# A minibinder across a strand and a helical face

A phenylalanine at the end of a helix marked one side of this site on a plant basic secretory protein from Agaricomycetes. Beside it lay a largely hydrophobic helical face and an exposed strand.

The target sequence: MNVQNVLLVLRPMPGVAYTTGSRTHKEIHFSVNHIQKSAARAKAEILGVLTHEMVHCFQYNAKGTCPGGLIEGIADWVRLNSGLAPPLWKRGKGNKWDGGYDTTAFFLAWIEEQCGKGTIYQLNAAMNDRPYLESLFQDLTGSSVHELWRLYKLDAASETS

The starting 64-residue minibinder: MSELELTLRLVVADPDAAERVERLARDAWAELAERLARGSSSHPGLHEAFAPRASARIVVEFER

The predicted pose of the binder on its target:
């Protein structure tokens, strides 16, 4: 990784945050409006969002071909594993494995539980300078992403009764 | 030896309104820098793929 500098820019803007910049100099733009709305949780929320955006600074994207929901899901998976999930995140939500954010993050966490620590690290590493292939899930876990999603949703549904 | 530099810029129209936001952001940015320097082993994949010696340099800029 060649990242040398990450600049955090706090400014009025819609939304929460985003990451941009060059290979060596990244920028995280963060909404002061969001910070103000976070009230008593503001410190935890800022750290959680920054953790998510910091992943984007170093994350591989398969030469721009990685599904956006997987990109966002990996970032929120790191946030989840760091103990920084906001209280409203819930396991089992969503209709698509690559729906992104917390939907995909909990699915990836389940994959790590089933297949072992380091599976998501290997998934990201496989996207360094090569196009995304759905077969990556089969290669890393022995099952297609669609079968994994089916099993995860069954497992998540059994916990709601 | 590569070192990751973390810089903070605050861009707001009213510097007096920015004080609380700046303090919260400084604290969180410093905490993140510390976590990156330690190379946390919580197994977050990408977080563990780099264990840079991060330093934080905080620059506050107000728009008037």
């Amino acid at each position: 990784m060649n990242v040398q500098n990450v600049l955090l820019v706090l400014r009025p803007m819609p939304g929460v945050a985003y990451t941009t910049g060059s290979r060596t100099h990244k920028e995280i733009h963060f909404s002061v409006n969001h910070i103000q709305k976070s009230a008593a949780r503001a410190k935890a929320e800022i750290l959680g969002v920054l953790t998510h955006e910091m992943v984007h600074c170093f994350q591989y994207n398969a030469k721009g071909t990685c599904p956006g929901g997987l990109i966002e899901g990996i970032a929120d998976w790191v946030r989840l594993n760091s103990g920084l999930a906001p209280p409203l995140w819930k396991r089992g939500k969503g209709n698509k494995w690559d729906g992104g954010y917390d939907t995909t993050a909990f699915f990836l966490a389940w994959i790590e539980e089933q297949c072992g620590k380091g599976t998501i690290y290997q998934l990201n590493a496989a996207m360094n300078d090569r196009p995304y292939l759905e077969s990556l899930f089969q290669d890393l876990t022995g099952s297609s992403v669609h079968e994994l999603w089916r099993l995860y949703k069954l497992d998540a549904a059994s916990e709601t009764s | 030896m590569s070192e990751l530099e973390l810089t903070l810029r605050l861009v707001v129209a009213d510097p007096d309104a920015a004080e609380r936001v700046e303090r919260l952001a400084r604290d969180a940015w410093a905490e993140l820098a510390e976590r990156l320097a330690r190379g946390s082993s919580s197994h977050p994949g990408l977080h563990e793929a780099f264990a840079p010696r991060a330093s934080a340099r905080i620059v506050v800029e107000f728009e008037r």

The binder paired its first strand with the target's and laid its first helix alongside. All structures and outcomes here were predicted by a model, and none was measured. Each step mutated the working design, meaning the best one so far.

## The first helix, the strand and the loop

We began with L8K+L36F+F50Q. In the binder, strand residue L8 met target L8 and L10, helix residue L36 grazed target M54, and loop residue F50 rested on target F58. The result was inferior by the score and was dropped. F36 reached target M54, but K8 and Q50 made little contact, the pose shifted, and some strand hydrogen bonds vanished. Polar side chains may have cost hydrophobic support.

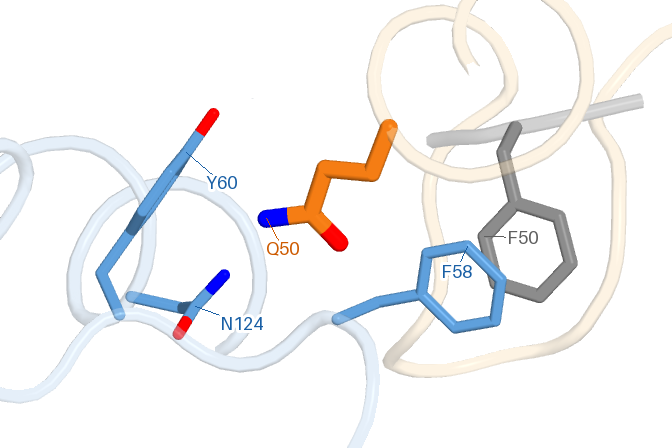
F50Q near target F58 and Y60, with the old side chain gray, the new one orange and target residues blue. These views use one predicted model apiece and draw its polar contacts as dashes; only those that persist from model to model count as bonds in the text.

Next came E5M+L6Q+L24N+R35Q. On the binder's strand, E5 hydrogen-bonded to target Q4, N5 and V6, and L6 touched target V6. On its helix, L24 met target K43 and R35 brushed target L47, S82 and L84. This was computed to be strongly unfavorable and was discarded. The binder could not be placed reliably, so lost hydrophobic packing was only a guess at the cause.

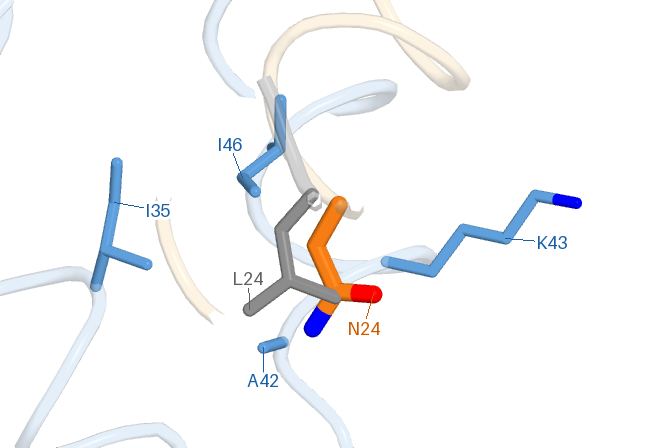
L24N beside target I35, A42, K43 and I46.

T7M+G45M replaced a strand threonine hydrogen-bonded to target N5 and a second-helix glycine that skimmed target W77 and Y121. The score hardly moved, and neither was kept. M7 preserved the backbone pairing, while M45 reached target Y121 and N124. The added contacts brought no evident benefit.

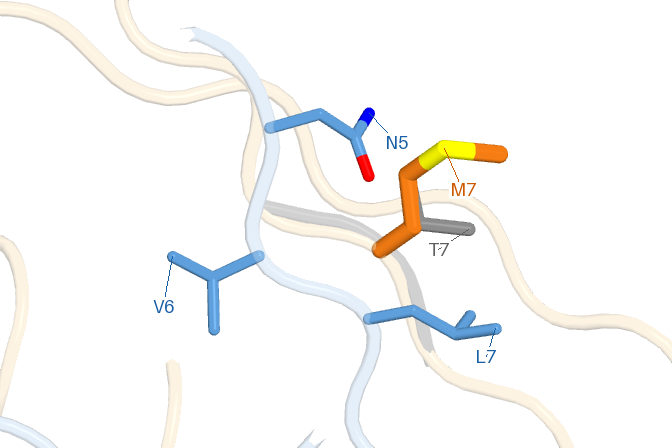
T7M opposite target N5, V6 and L7.

R35Y+F50Q revisited the arginine at the edge of target S82 and L84 and the ring on target F58. The modelled interaction got weaker, so the starting design stayed. Y35 found no lasting partner and Q50 only grazed target F58. Either change could have been responsible.

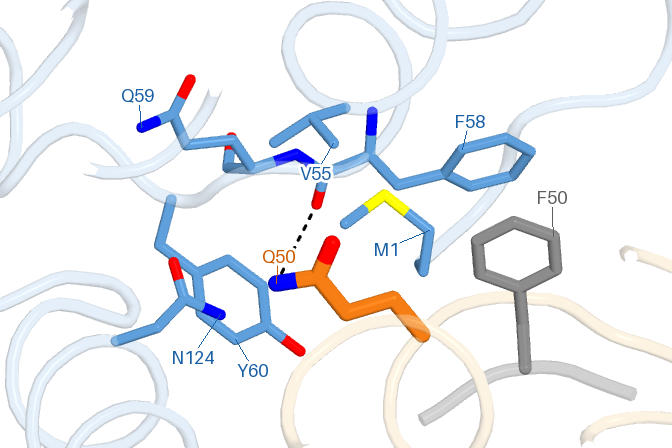
F50Q near target V55, F58, Q59 and Y60.

## The strand's end and the second helix

In V11D+E48R, the old valine bonded through its backbone to target L10, while the second-helix glutamate had no regular partner. The pair was superior by the score and entered the working design. D11 kept the backbone bond and met target R11, and R48 lay against target Y121. Opposite charges and an arginine on an aromatic ring were both plausible contributors.

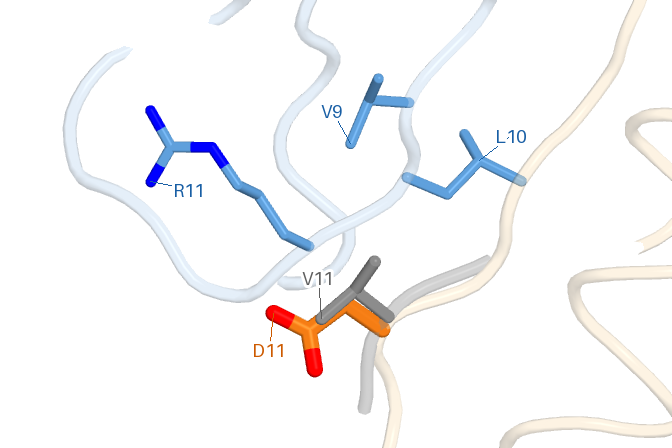
V11D beside target V9, L10 and R11.

Then came L46G+H47F+A51P. Binder L46 sat against target M54, V55 and V78, whereas binder H47 and A51 had no persistent contacts. The outcome was computed to be about neutral, and nothing was carried forward. G46 and F47 stayed out of regular contact, but P51 met target M54 and F58, perhaps offsetting the missing leucine.

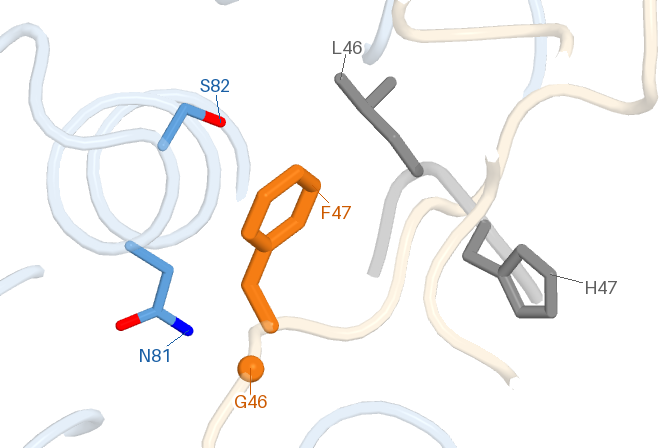
H47F and L46G near target N81 and S82, with the old binder overlaid on the new pose.

A37R+A49I+F50L changed an unengaged first-helix alanine, a second-helix alanine brushing target Y121, and the ring on target F58. The score stayed about level, and the working design stood. R37 remained unengaged, L50 held target F58, and I49 nestled among target I74, W77, V78 and N124. The contacts did not explain the lack of gain.

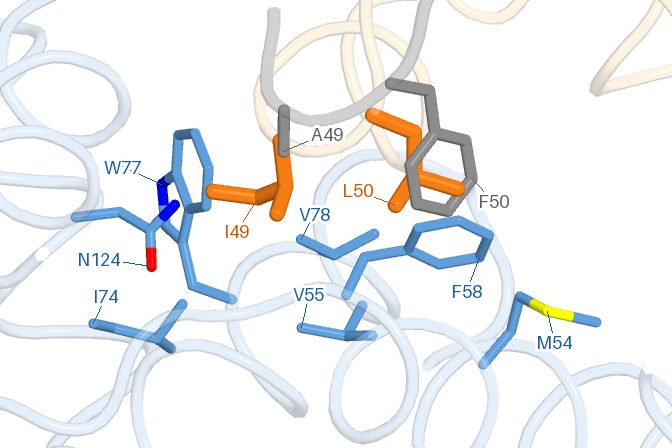
A49I and F50L among target F58, I74, W77 and V78, with the old binder superimposed on the new pose.

## The paired strands and the loop over target F58

E5Q+F50L altered the same ring along with the glutamate hydrogen-bonded to target N5. The modelled interaction was essentially unchanged, and the pair was set aside. Q5 lost the bonds to target N5 but kept the strand pairing, and L50 still touched target F58. Neither the charge nor the ring seemed essential.

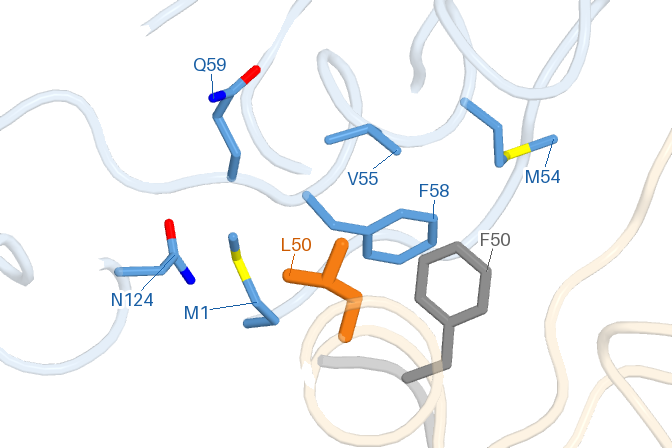
F50L near target M54, V55, F58 and Q59.

L10V+A17V+F50L combined that loop mutation with changes to a strand leucine resting on target L10 and a first-helix alanine skimming target Q36. The set was computed to be favorable and was adopted. Both valines made only faint contact, while L50 engaged target V55 and F58 and binder A51 also reached target F58. The loop may have seated better, though earlier steps containing F50L had been neutral.

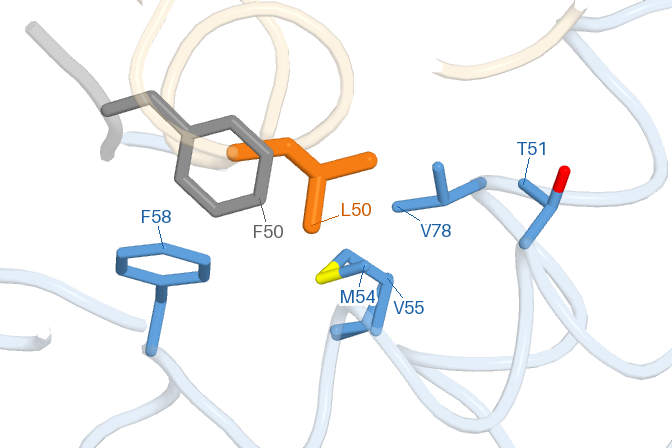
F50L against target M54, V55, F58 and V78.

R9Y+V21T+P44A+L50Q followed. Binder R9 lay across target L7 and V9, and V21 met target L10, V32 and I35. Binder P44 grazed target K117, and L50 covered target V55 and F58. The score was much the same, and the set was not retained. Y9 kept the backbone pairing, T21 lost target L10, and A44 had no partner. Q50 hydrogen-bonded to the backbone of target F58, which the earlier glutamines had not done, possibly explaining why it was tolerated here.

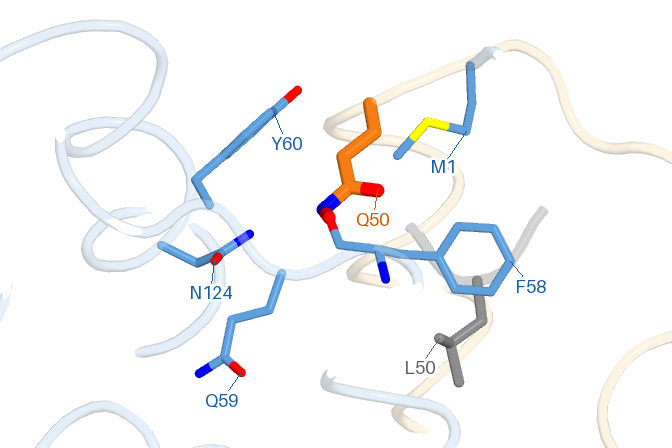
L50Q near target M1, F58 and Y60, with the old binder overlaid on the new pose.

## The helical face

In V10F+D11R+W29Y+H47F, binder V10 brushed target L10 and D11 bonded to its backbone. Binder W29 spanned target V6, L8, L50 and M54, and H47 now touched target V78. The variant was inferior by the score and was dropped. F10 met target L10 and F47 kept target V78. Y29 hydrogen-bonded to the backbone of target V6 but lost target L50 and M54. A hydroxyl in a greasy patch, or the new arginine near target R11, may have been costly.

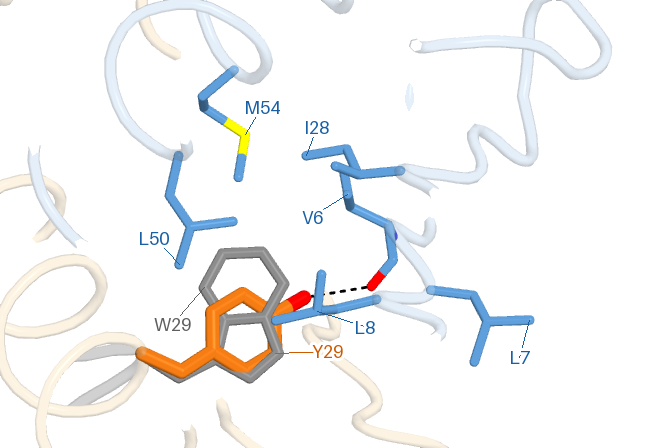
W29Y among target V6, L8, L50 and M54.

W29L+H43Y replaced that broadly engaged tryptophan and a loop histidine that touched target W77 and hydrogen-bonded to target N81. The computed effect was negligible, so neither was taken up. L29 retained target L8 and L50, and Y43 hydrogen-bonded to target T51 instead. A smaller hydrophobic residue apparently sufficed at position 29.

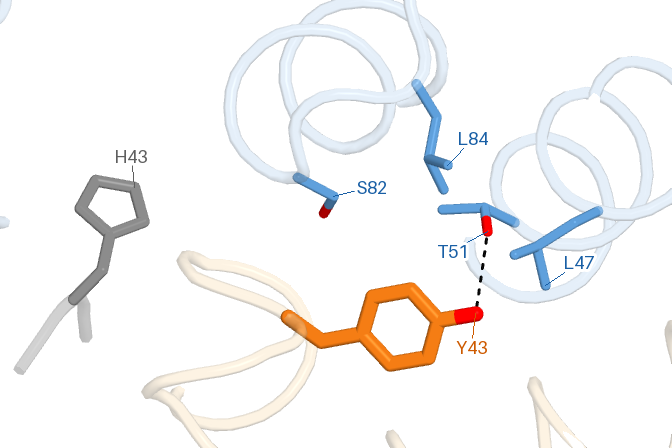
H43Y near target T51, S82 and L84, with the old binder superimposed on the new pose.

W29L+G45A+A49I+A51P joined the same tryptophan mutation to changes at three small residues. Binder G45 grazed target Y121, A49 had no stable contact, and A51 touched target F58. The modelled interaction got stronger, and all four were carried forward. L29 again met target L8 and L50, A45 reached target W77 and N81, and P51 stayed on target F58. I49 settled among target V55, F58, Q59, I74 and N124. Fuller packing was the likely reason, but three of these mutations had appeared in neutral steps, and none was tested alone.

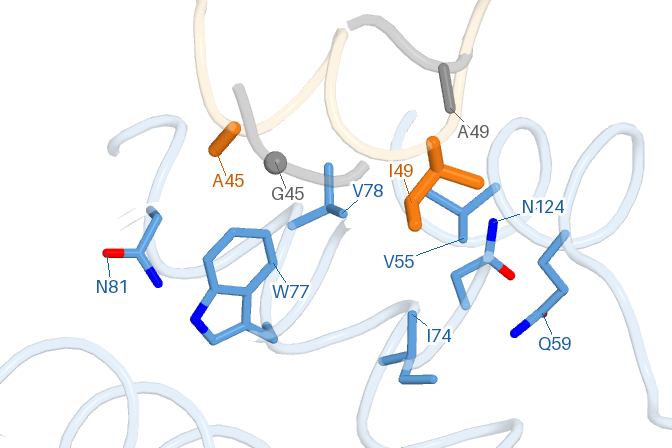
A49I and G45A among target V55, I74, W77, N81 and N124.

## The edges and center of the site

E3D+R35P changed a strand glutamate lightly touching target V3 and Q4, and the arginine that now lay on target L84 and hydrogen-bonded to the backbone of target S82. The pair was far inferior by the score and was rejected. D3 remained peripheral, while P35 lost the arginine's contacts. Proline lacks a backbone NH and may also have disturbed the helix.

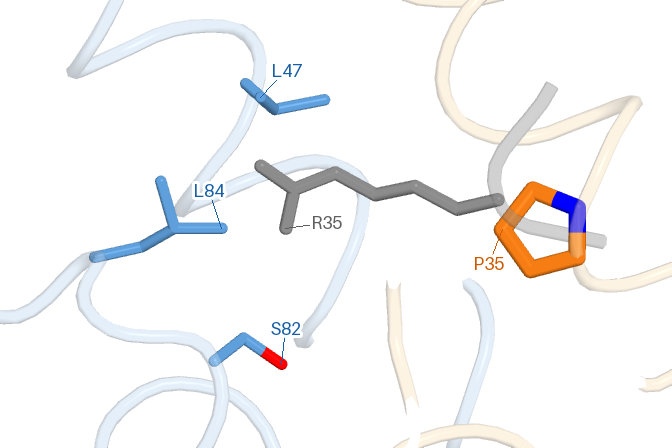
R35P beside target L47, S82 and L84.

With L4H+E5L+T7I+A45I, we changed three strand residues running along target V3 through L8, plus the alanine against target W77 and N81. The modelled interaction got much weaker, and the working design stayed. The backbone pairing survived and H4 reached target F58, but I45 lost target N81 and binder I49 lost target F58 and I74. A branched residue at 45 may have displaced the helix, whereas flexible methionine had been tolerated, though the strand mutations could also have mattered.

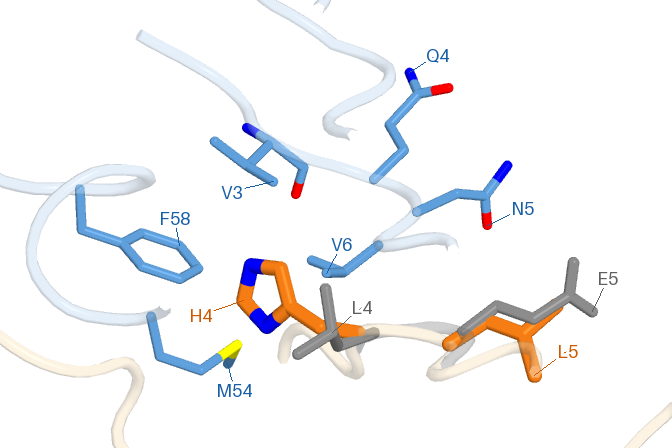
L4H and E5L near target V3, Q4, N5, V6 and F58.

In L8F+A25V+I49T+P51F, binder L8 lay on target L8 and L10, and A25 skimmed target L10 and I46. Binder I49 occupied the patch around target V55 and I74, and P51 rested on target F58. The set was computed to be highly unfavorable and was discarded. Both phenylalanines kept the old partners and V25 met target L10, but T49 touched only target V78. Since alanine had served at 49 earlier, crowding by the larger residues may have compounded the lost packing.

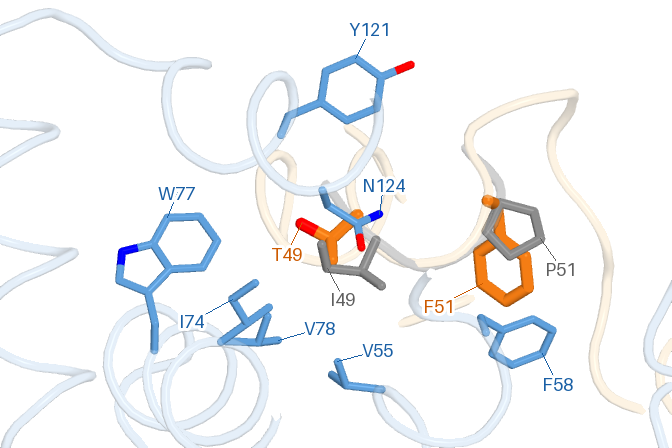
I49T and P51F near target V55, F58, I74 and V78.

## The whole interface

The best design came from the W29L+G45A+A49I+A51P step and also carried V11D+E48R and L10V+A17V+F50L. It was far superior to the start by the score, with a confidently predicted interface.

Its sequence: MSELELTLRVDVADPDVAERVERLARDALAELAERLARGSSSHPALHRILPPRASARIVVEFER

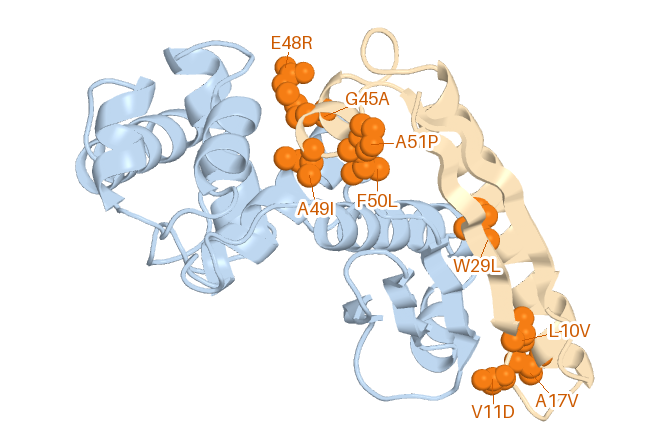
The final complex, with the target pale blue, the binder pale orange and side chains differing from the start as orange spheres.

So what did this target want? The predictions favored backbone pairing through binder positions 5, 7, 9 and 11, with leucines at 4, 6 and 8 and an aspartate near target R11. Along the first helix, they favored nonpolar residues at 21, 24, 28, 29 and 32, and arginine at 35 reaching target S82. Around the second helix, the preferred combination was alanine at 45, leucine at 46, arginine at 48 forming a salt bridge with target E112, and isoleucine, leucine and proline at 49 to 51 around target F58.

Because mutations came in groups, the warnings remained tentative. The predictions leaned against positive charge at binder 8 or 11, polar residues at 6 or 24, tyrosine at 29, isoleucine at 45, threonine at 49, and replacing R35, which was part of an unfavorable step every time.